# Substitutions in an antibody Fv directed at a bacterial endonuclease

An arginine on a strand of the target, a bacterial endonuclease, marked the site: two tyrosines and a glutamate of the starting antibody Fv converged on it. Every structure and binding outcome here came from computation, and none from experiment.

Target sequence: MPFHVYILRSESTNRFYIGQTQDLEERLVYHNANYSKSLRNRGPWHLVYKQGYSTRVEAVRRERQIKSWKDRDMIERLVRASR

Starting Fv: VH: QVQLQQSGAELVKPGASVKLSCKASGYTFTSYYMYWVKQRPGQGLEWIGEINPKNGYTNFNEKFKSKATLTVDKSSSTAYMQLSSLTSEDSAVYYCTRNGKIDYWGQGTLVTVSA VL: DIQMTQSPASLSVSVGETVTITCRASENVLATLAWYQQKQGKSPQLLVYAARFLADGVPSRFSGSGSGTQYSLKINSLQSEDFGSYYCQHSLLLRWTFGGGTKLEIK

This is the structural model for those sequences.
């Protein structure tokens, strides 16, 4: 399952980030890099959820579904259930 | 100035419970997870669990799920850890910590379980 | 659970030397690795997060590297204040595990 939907949690803002990727480690390094130098740099980021998919279409659909959740509590429930 | 001030040392008997406190100041208490860490004398570190002070949600190291209970009091910006059914294995220093690009740690609370 | 094997357990070195401490995970931890320093009688302090990024205020003589199952902390030009214990820790999927530690002593 080469495609992953993932959720990161910021230790500096307590916010979630949802994405999809074929290279989860590279993506985590990217999110933690201080490349922007802006006030929007919200690292450190922790990986709190991942799910593999056979196709990019499936991963993108799941990513969009999770992003459509307006309630942080729904994301937190997903993270807790996946443990 | 961020500070985590922990409660004083505890001397307790086997089978009892103890409740440790960690008072936070210098930041918005509900904006950061609070973590608890155990260190036995001369030994390394063990993660116990975390709590989100905003909603009270917790995550635990499976080893500590039946041993530790984490709570917060938002009005006093204080996190608590209760340890139950104490044994000599629970004798340790316990830290609270708030992570970020700079982490902050309490000074530690020594718990000694002795007959 | 993912086991973290840290080596060496102790190391005796002189000021000015370069030190490398290693940490091996039993599974891929996806660069979710942190390094902590603990001086005797003090609380731990974060040095490195996400394998390679320095925490704020950490001197540039510290560097982290690695990926997958193998990670390293390097201290260039060791200073007297660098002696103490060092711990690696992965945080993959909220399953935090510390390595056994490395005690760094003056020769």
């Amino acid at each position: 399952m080469p495609f992953h939907v993932y959720i990161l949690r910021s230790e500096s803002t307590n916010r979630f980030y949802i994405g999809q990727t074929q290279d989860l480690e590279e993506r985590l390094v990217y999110h933690n890099a201080n490349y922007s130098k802006s006030l929007r740099n919200r690292g450190p980021w922790h990986l709190v959820y991942k799910q593999g998919y056979s196709t990019r279409v499936e991963a993108v659909r799941r990513e969009r579904q999770i992003k459509s959740w307006k309630d942080r509590d729904m994301i937190e429930r997903l993270v807790r259930a996946s443990r | 100035q961020v500070q985590l001030q922990q409660s004083g040392a505890e001397l307790v008997k086997p089978g009892a419970s103890v409740k440790l406190s960690c008072k936070a100041s210098g930041y918005t208490f509900t904006s950061y997870y609070m973590y608890w860490v155990k260190q036995r004398p001369g030994q390394g570190l063990e993660w116990i669990g975390e709590i989100n002070p905003k909603n009270g949600y917790t995550n635990f190291n499976e080893k500590f799920k039946s041993k530790a209970t984490l709570t917060v009091d938002k009005s006093s910006s204080t996190a608590y850890m209760q340890l139950s059914s104490l044994t000599s294995e629970d004798s340790a220093v316990y830290y609270c910590t708030r992570n970020g690009k700079i982490d902050y740690w309490g000074q530690g609370t020594l718990v000694t379980v002795s007959a | 659970d993912i086991q973290m094997t840290q080596s060496p357990a102790s190391l005796s070195v002189s000021v000015g030397e370069t030190v490398t401490i290693t940490c091996r995970a039993s599974e891929n931890v996806l660069a979710t690795l942190a390094w902590y320093q603990q001086k005797q009688g003090k609380s731990p302090q974060l040095l490195v997060y996400a394998a390679r990024f320095l925490a704020d205020g950490v001197p540039s003589r510290f560097s982290g590297s690695g990926s997958g199952t193998q990670y390293s902390l390097k201290i260039n030009s060791l200073q007297s204040e660098d002696f103490g214990s060092y711990y690696c820790q992965h945080s993959l999927l909220l399953r935090w595990t510390f390595g056994g530690g490395t005690k760094l002593e003056i020769k």

Numbering runs sequentially along each chain, without an antibody scheme. Binder residues carry the prefix VH or VL, and all others belong to the target.

VH met that arginine, Arg9, and a charged surface including Glu11, Arg72 and Glu76. VL covered the helix from Leu24 to Asn32 and the strand around Leu47. Each round modified the incumbent, the best design up to that point.

## Round 1: VH Y33R and VH Y57R

Together, VH Y33R and VH Y57R improved predicted affinity. VH Tyr33 had hydrogen-bonded to Arg72 and Glu76; the arginine formed a salt bridge with Glu76 and a hydrogen bond with Asn14, still lying against Arg9. VH Tyr57 had rested on Glu76 and Arg80, whereas VH Arg57 paired with Asp73 and lay along Glu76 and Arg77.

The new salt bridges plausibly outweighed repulsion from nearby target arginines and two hydrogen bonds lost elsewhere. Both substitutions were carried forward, their separate contributions unknown.

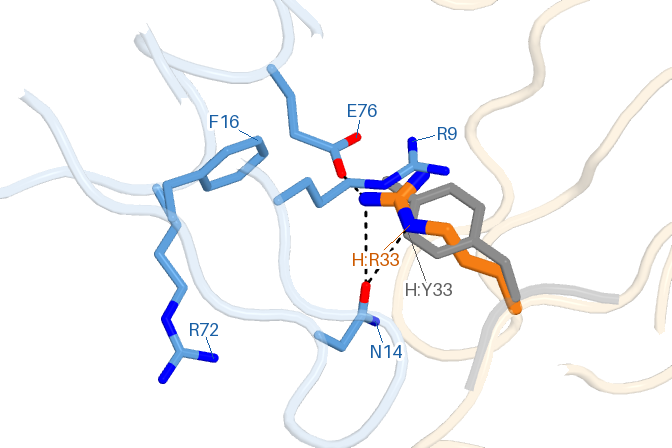
VH Y33R is shown with Arg9, Asn14, Arg72 and Glu76, with the old side chain gray, the new one orange and target residues blue. Here and below, any dashes link polar atoms that lie close in one sampled model; the text follows the consensus of the predictions, so the two can differ.

## Round 2: VH E50D and VH N59D

The incumbent was modified through VH E50D and VH N59D, and its computed affinity fell sharply. VH Glu50 had formed a salt bridge with Arg9, but aspartate, one methylene shorter, kept no stable contact. VH Asp59 added salt bridges to Arg80 and Arg83, while VH Arg33 lost Asn14 and Glu76. The new pairings apparently could not offset the disruption around Arg9, and neither substitution was kept.

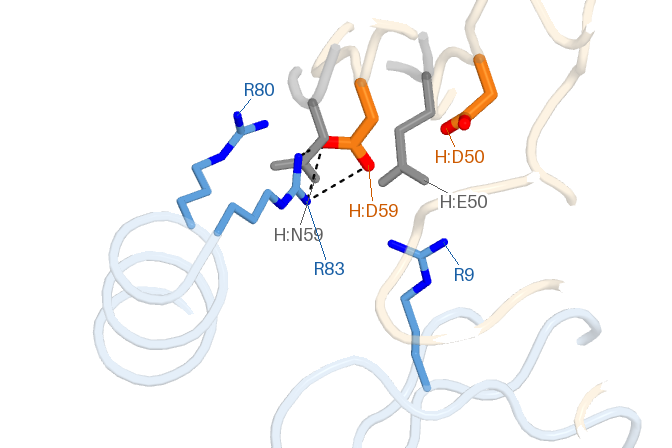
VH N59D and VH E50D are shown with Arg9, Arg80 and Arg83.

## Round 3: VL L94S

For VL L94S, the prediction was a probable loss in affinity. The leucine had nestled against Val48 and Arg83, with a backbone hydrogen bond to the latter. Serine only grazed Arg9, Leu47 and Val48, suggesting that this position needed nonpolar bulk. The leucine stayed.

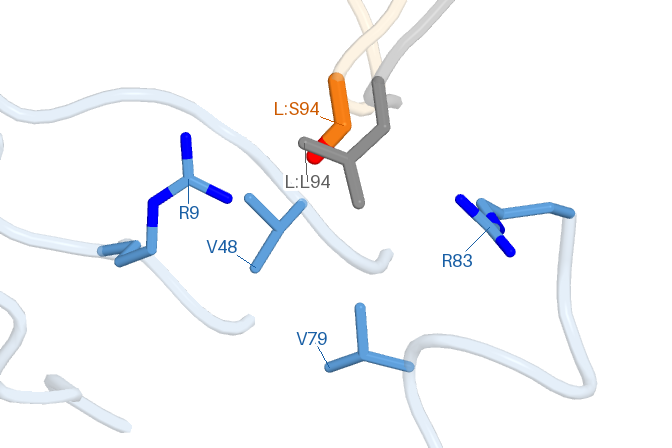
VL L94S is shown with Arg9, Val48, Val79 and Arg83.

## Round 4: VL T32S

VL T32S improved modelled affinity and entered the incumbent. Threonine had pressed against Leu28, whereas serine only brushed Leu28 and Leu47. Elsewhere, VL Leu94 reached Val79 and VL Arg95 hydrogen-bonded to the Arg83 backbone. Removing a methyl group may have let the neighbouring CDR-L3 loop settle more favorably.

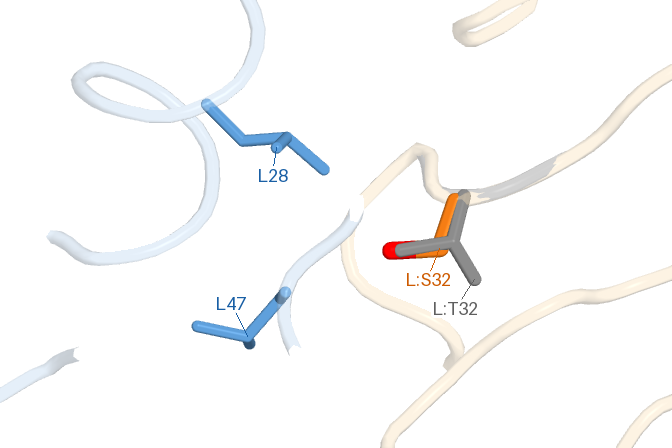
VL T32S is shown with Leu28 and Leu47.

## Round 5: VL L30F

With VL L30F introduced, predicted affinity held about steady. Phenylalanine preserved the leucine's contacts with Leu24 and Glu25 and added Lys50, but VL Leu93 lost its packing against Leu47. The gain and loss may have cancelled, and the incumbent stood.

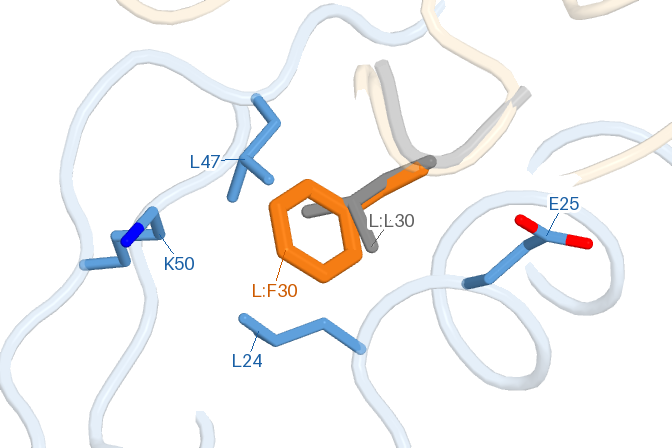
VL L30F is shown with Leu24, Glu25, Leu47 and Lys50.

## Round 6: VH N52S and VL R52F

The computed reading of VH N52S with VL R52F was a likely loss in affinity. Serine gave up the asparagine's hydrogen bond to Asn14, while phenylalanine lay on Val29 as the arginine had. The Glu76 salt bridge passed from VH Arg33 to VH Arg57, and VL Arg95 released Arg83. The loss could not be assigned to either substitution, and both were dropped.

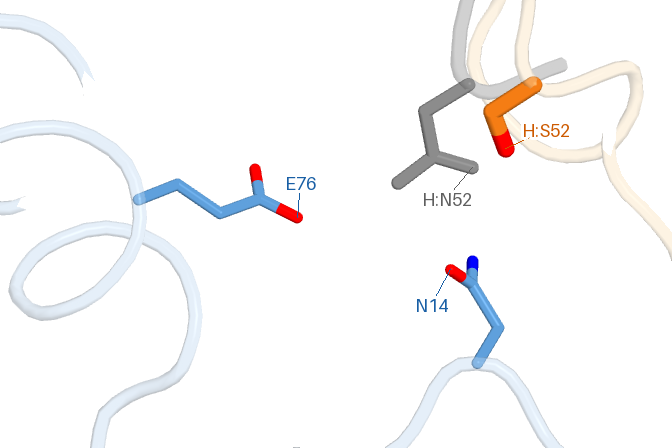
VH N52S is shown with Asn14 and Glu76.

## Round 7: VH K101R and VL L30F

VH K101R with VL L30F left predicted affinity essentially as it was. VH Lys101 had rested on Gly43, whereas arginine only skimmed Asn34, Asn41, Gly43 and Pro44. VL Phe30 again reached Lys50 without evident benefit. Neither was retained.

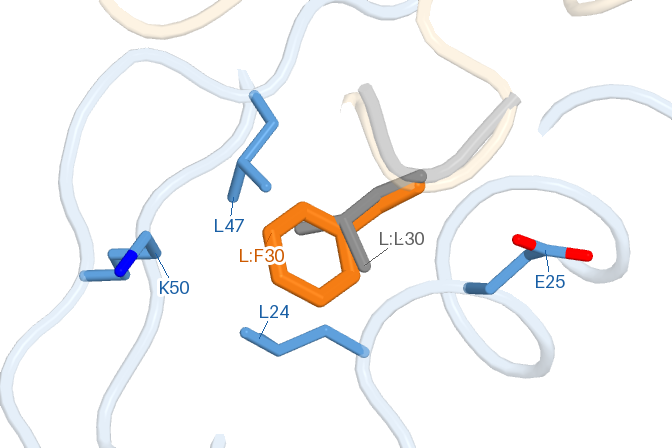
VL L30F is shown beside Leu24, Glu25, Leu47 and Lys50.

## Round 8: VH K101R

Modified through VH K101R alone, the binder held about steady in computed affinity. Contact moved from Gly43 to Asn41, and VL Arg95 lost its hydrogen bond to Arg83. Either long, basic side chain seemed acceptable here, and lysine remained.

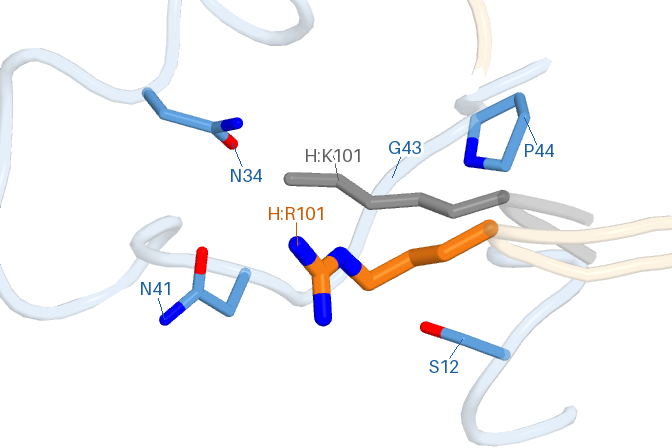
VH K101R is shown with Asn34, Asn41, Gly43 and Pro44.

## Round 9: VH N99L and VL S91T

For VH N99L with VL S91T, the prediction was a probable gain in affinity. VH Leu99 lay against Glu11, as the asparagine had. VL Thr91 exchanged the serine's hydrogen bond to His46 for packing against that residue, and VL Leu94 lost Val79. Both substitutions added nonpolar surface, which may have tightened the fit, although neither was tested alone. Both joined the incumbent.

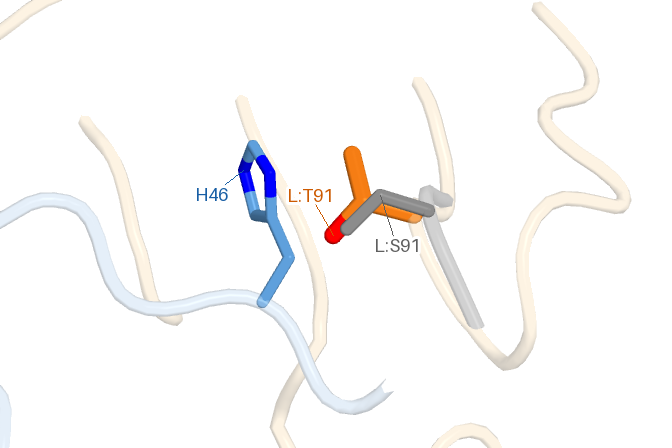
VL S91T is shown with His46.

## Round 10: VH S31A and VL L30F

VH S31A with VL L30F left modelled affinity about unchanged. Alanine, like serine, made only glancing contact with Thr13 and Asn14. VL Phe30 once more added Lys50, while VH Arg57 lost its packing against Arg77. The pair was set aside.

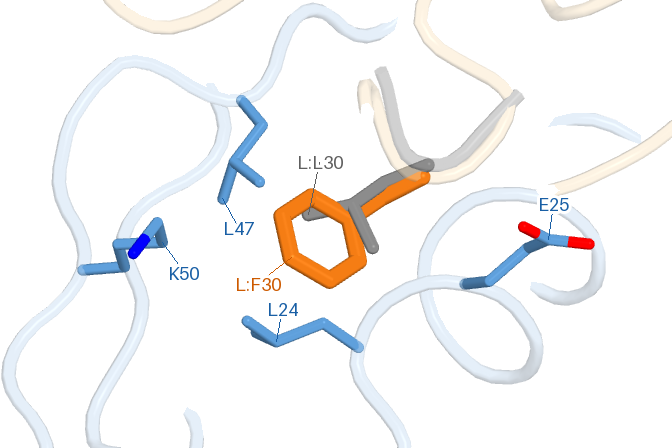
VL L30F is shown among Leu24, Glu25, Leu47 and Lys50.

## Round 11: VH R33Y and VL L94G

The binder was altered through VH R33Y and VL L94G, and its predicted affinity fell. The restored tyrosine offered Glu76 a hydrogen bond in place of a salt bridge, although VH Arg57 took up that pairing. Glycine surrendered the leucine's packing against Val48 and Arg83 and its backbone hydrogen bond. This echoed round 3, so the missing leucine may account for some or all of the decline. The incumbent stood.

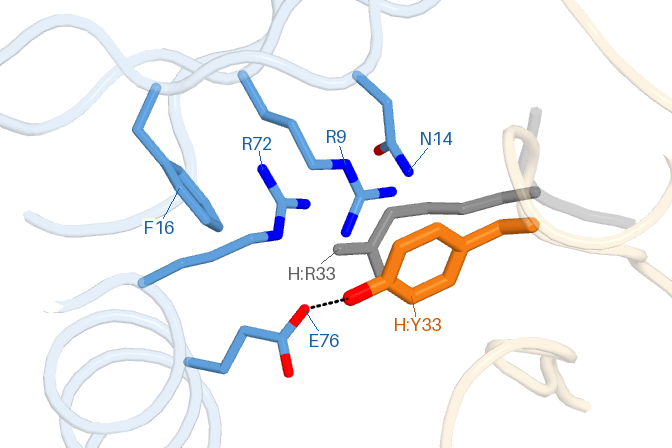
VH R33Y is shown with Arg9, Asn14, Arg72 and Glu76.

## Round 12: VL F53Q

The computed verdict on VL F53Q was a large loss in affinity. The phenylalanine had covered Val29, Asn32 and Ala33, a largely nonpolar patch that a flexible, polar glutamine would presumably suit poorly. The variant could not be placed reliably on the target, so its contacts were unknown. Phenylalanine was retained.

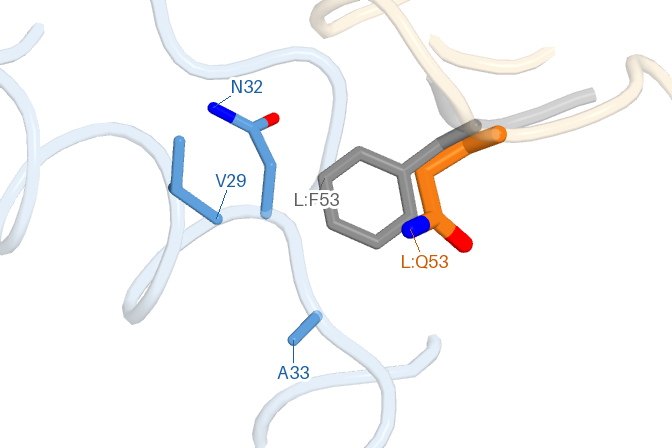
VL F53Q, laid onto the earlier design's pose, is shown with Val29, Asn32 and Ala33.

## Round 13: VH E50D and VL L30E

VH E50D with VL L30E greatly weakened predicted affinity. VH Asp50 again failed to hold Arg9. VL Glu30 lost the leucine's contact with Leu24 and placed an acid against Glu25. Both could have contributed, though a second steep decline involving VH E50D pointed to the Arg9 salt bridge. Neither was kept.

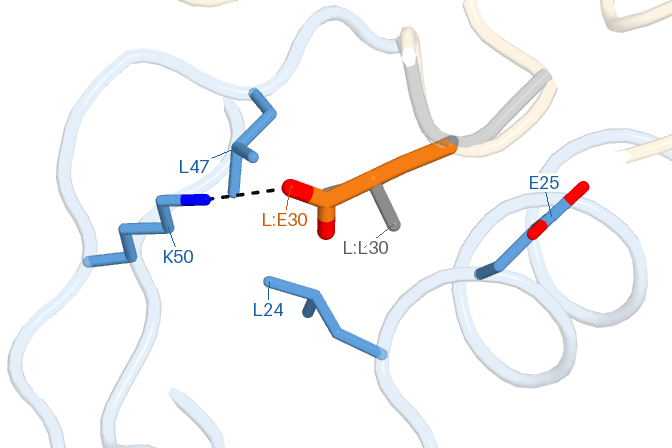
VL L30E is shown with Leu24, Glu25, Leu47 and Lys50.

## Round 14: VH S31N and VL W96N

After modification through VH S31N and VL W96N, computed affinity held about steady. VH Asn31 stayed at the fringe of Thr13 and Asn14. VL Asn96 lost the tryptophan's contact with His46, VH Tyr35 lost its packing against Glu11, and VH Asn55 gained a hydrogen bond to Glu76. The contacts did not clearly explain why so large a ring was dispensable. The incumbent was unchanged.

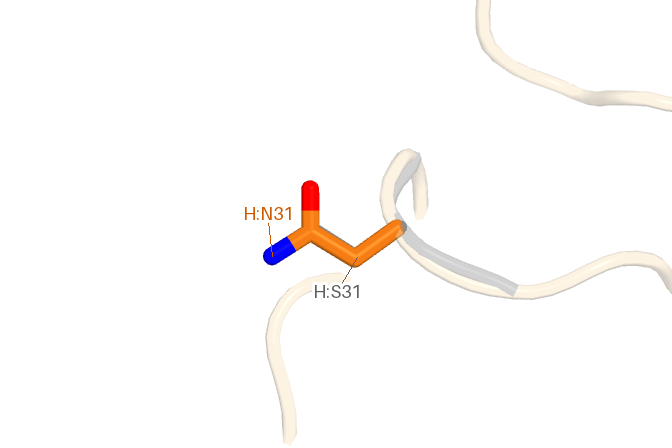
VH S31N is shown, with no target residue close enough to be drawn.

## Round 15: VH N52G and VL L30I

For VH N52G with VL L30I, the prediction was probably no real difference in affinity. Glycine lost the Asn14 hydrogen bond, while isoleucine kept Leu24 and Glu25 and added Leu47 and Lys50. As in round 6, the Glu76 salt bridge shifted from VH Arg33 to VH Arg57. Either isoleucine compensated, or these polar changes were not the main cause of that earlier decline. Neither substitution was adopted.

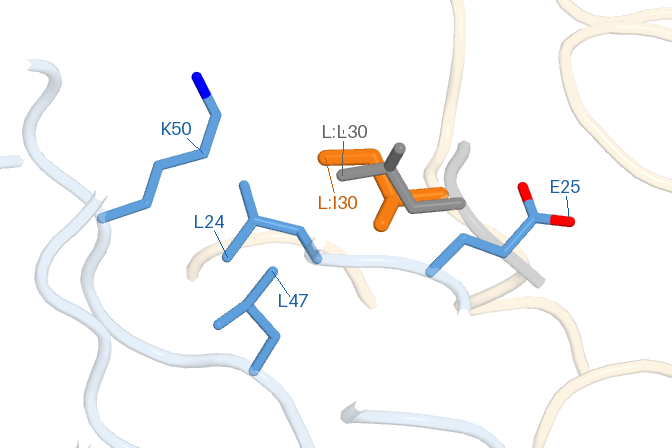
VL L30I is shown with Leu24, Glu25, Leu47 and Lys50.

## The resulting design

The best design was the incumbent from round 9, carrying VH Y33R, VH Y57R, VH N99L, VL T32S and VL S91T. It was predicted to bind far better than the starting Fv, with a confidently modelled interface.

Final Fv: VH: QVQLQQSGAELVKPGASVKLSCKASGYTFTSYRMYWVKQRPGQGLEWIGEINPKNGRTNFNEKFKSKATLTVDKSSSTAYMQLSSLTSEDSAVYYCTRLGKIDYWGQGTLVTVSA VL: DIQMTQSPASLSVSVGETVTITCRASENVLASLAWYQQKQGKSPQLLVYAARFLADGVPSRFSGSGSGTQYSLKINSLQSEDFGSYYCQHTLLLRWTFGGGTKLEIK

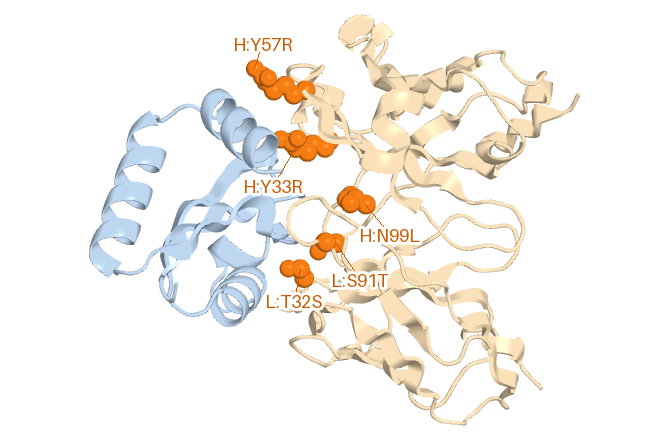
The whole final complex is shown with the target pale blue, the binder pale orange and side chains that differ from the start as orange spheres.

## What the target wanted from a binder

On the charged surface, the predictions favored long, complementary side chains: VH Glu50 reaching Arg9, and VH Arg33 and VH Arg57, introduced together, pairing with Glu76 and Asp73. VH Tyr35 hydrogen-bonded to Arg9 and Glu11 but was never varied.

Elsewhere they favored nonpolar packing, with an aromatic ring at VL 53 over Val29, Asn32 and Ala33, and leucine at VL 94 against Val48 and Arg83. VL Leu93, also never varied, paired backbone to backbone with Leu47. A small serine was preferred at VL 32, as was the combination of VH Leu99 and VL Thr91. VL 30 accepted leucine, isoleucine or phenylalanine, and the changes tried at VH 31 and VH 101 made little difference.

The predictions argued against a polar replacement for VL Phe53 and against shrinking VL Leu94. On the evidence of paired substitutions only, they also disfavored shortening VH Glu50, placing an acid at VL 30 beside Glu25, and combining VH N52S with VL R52F.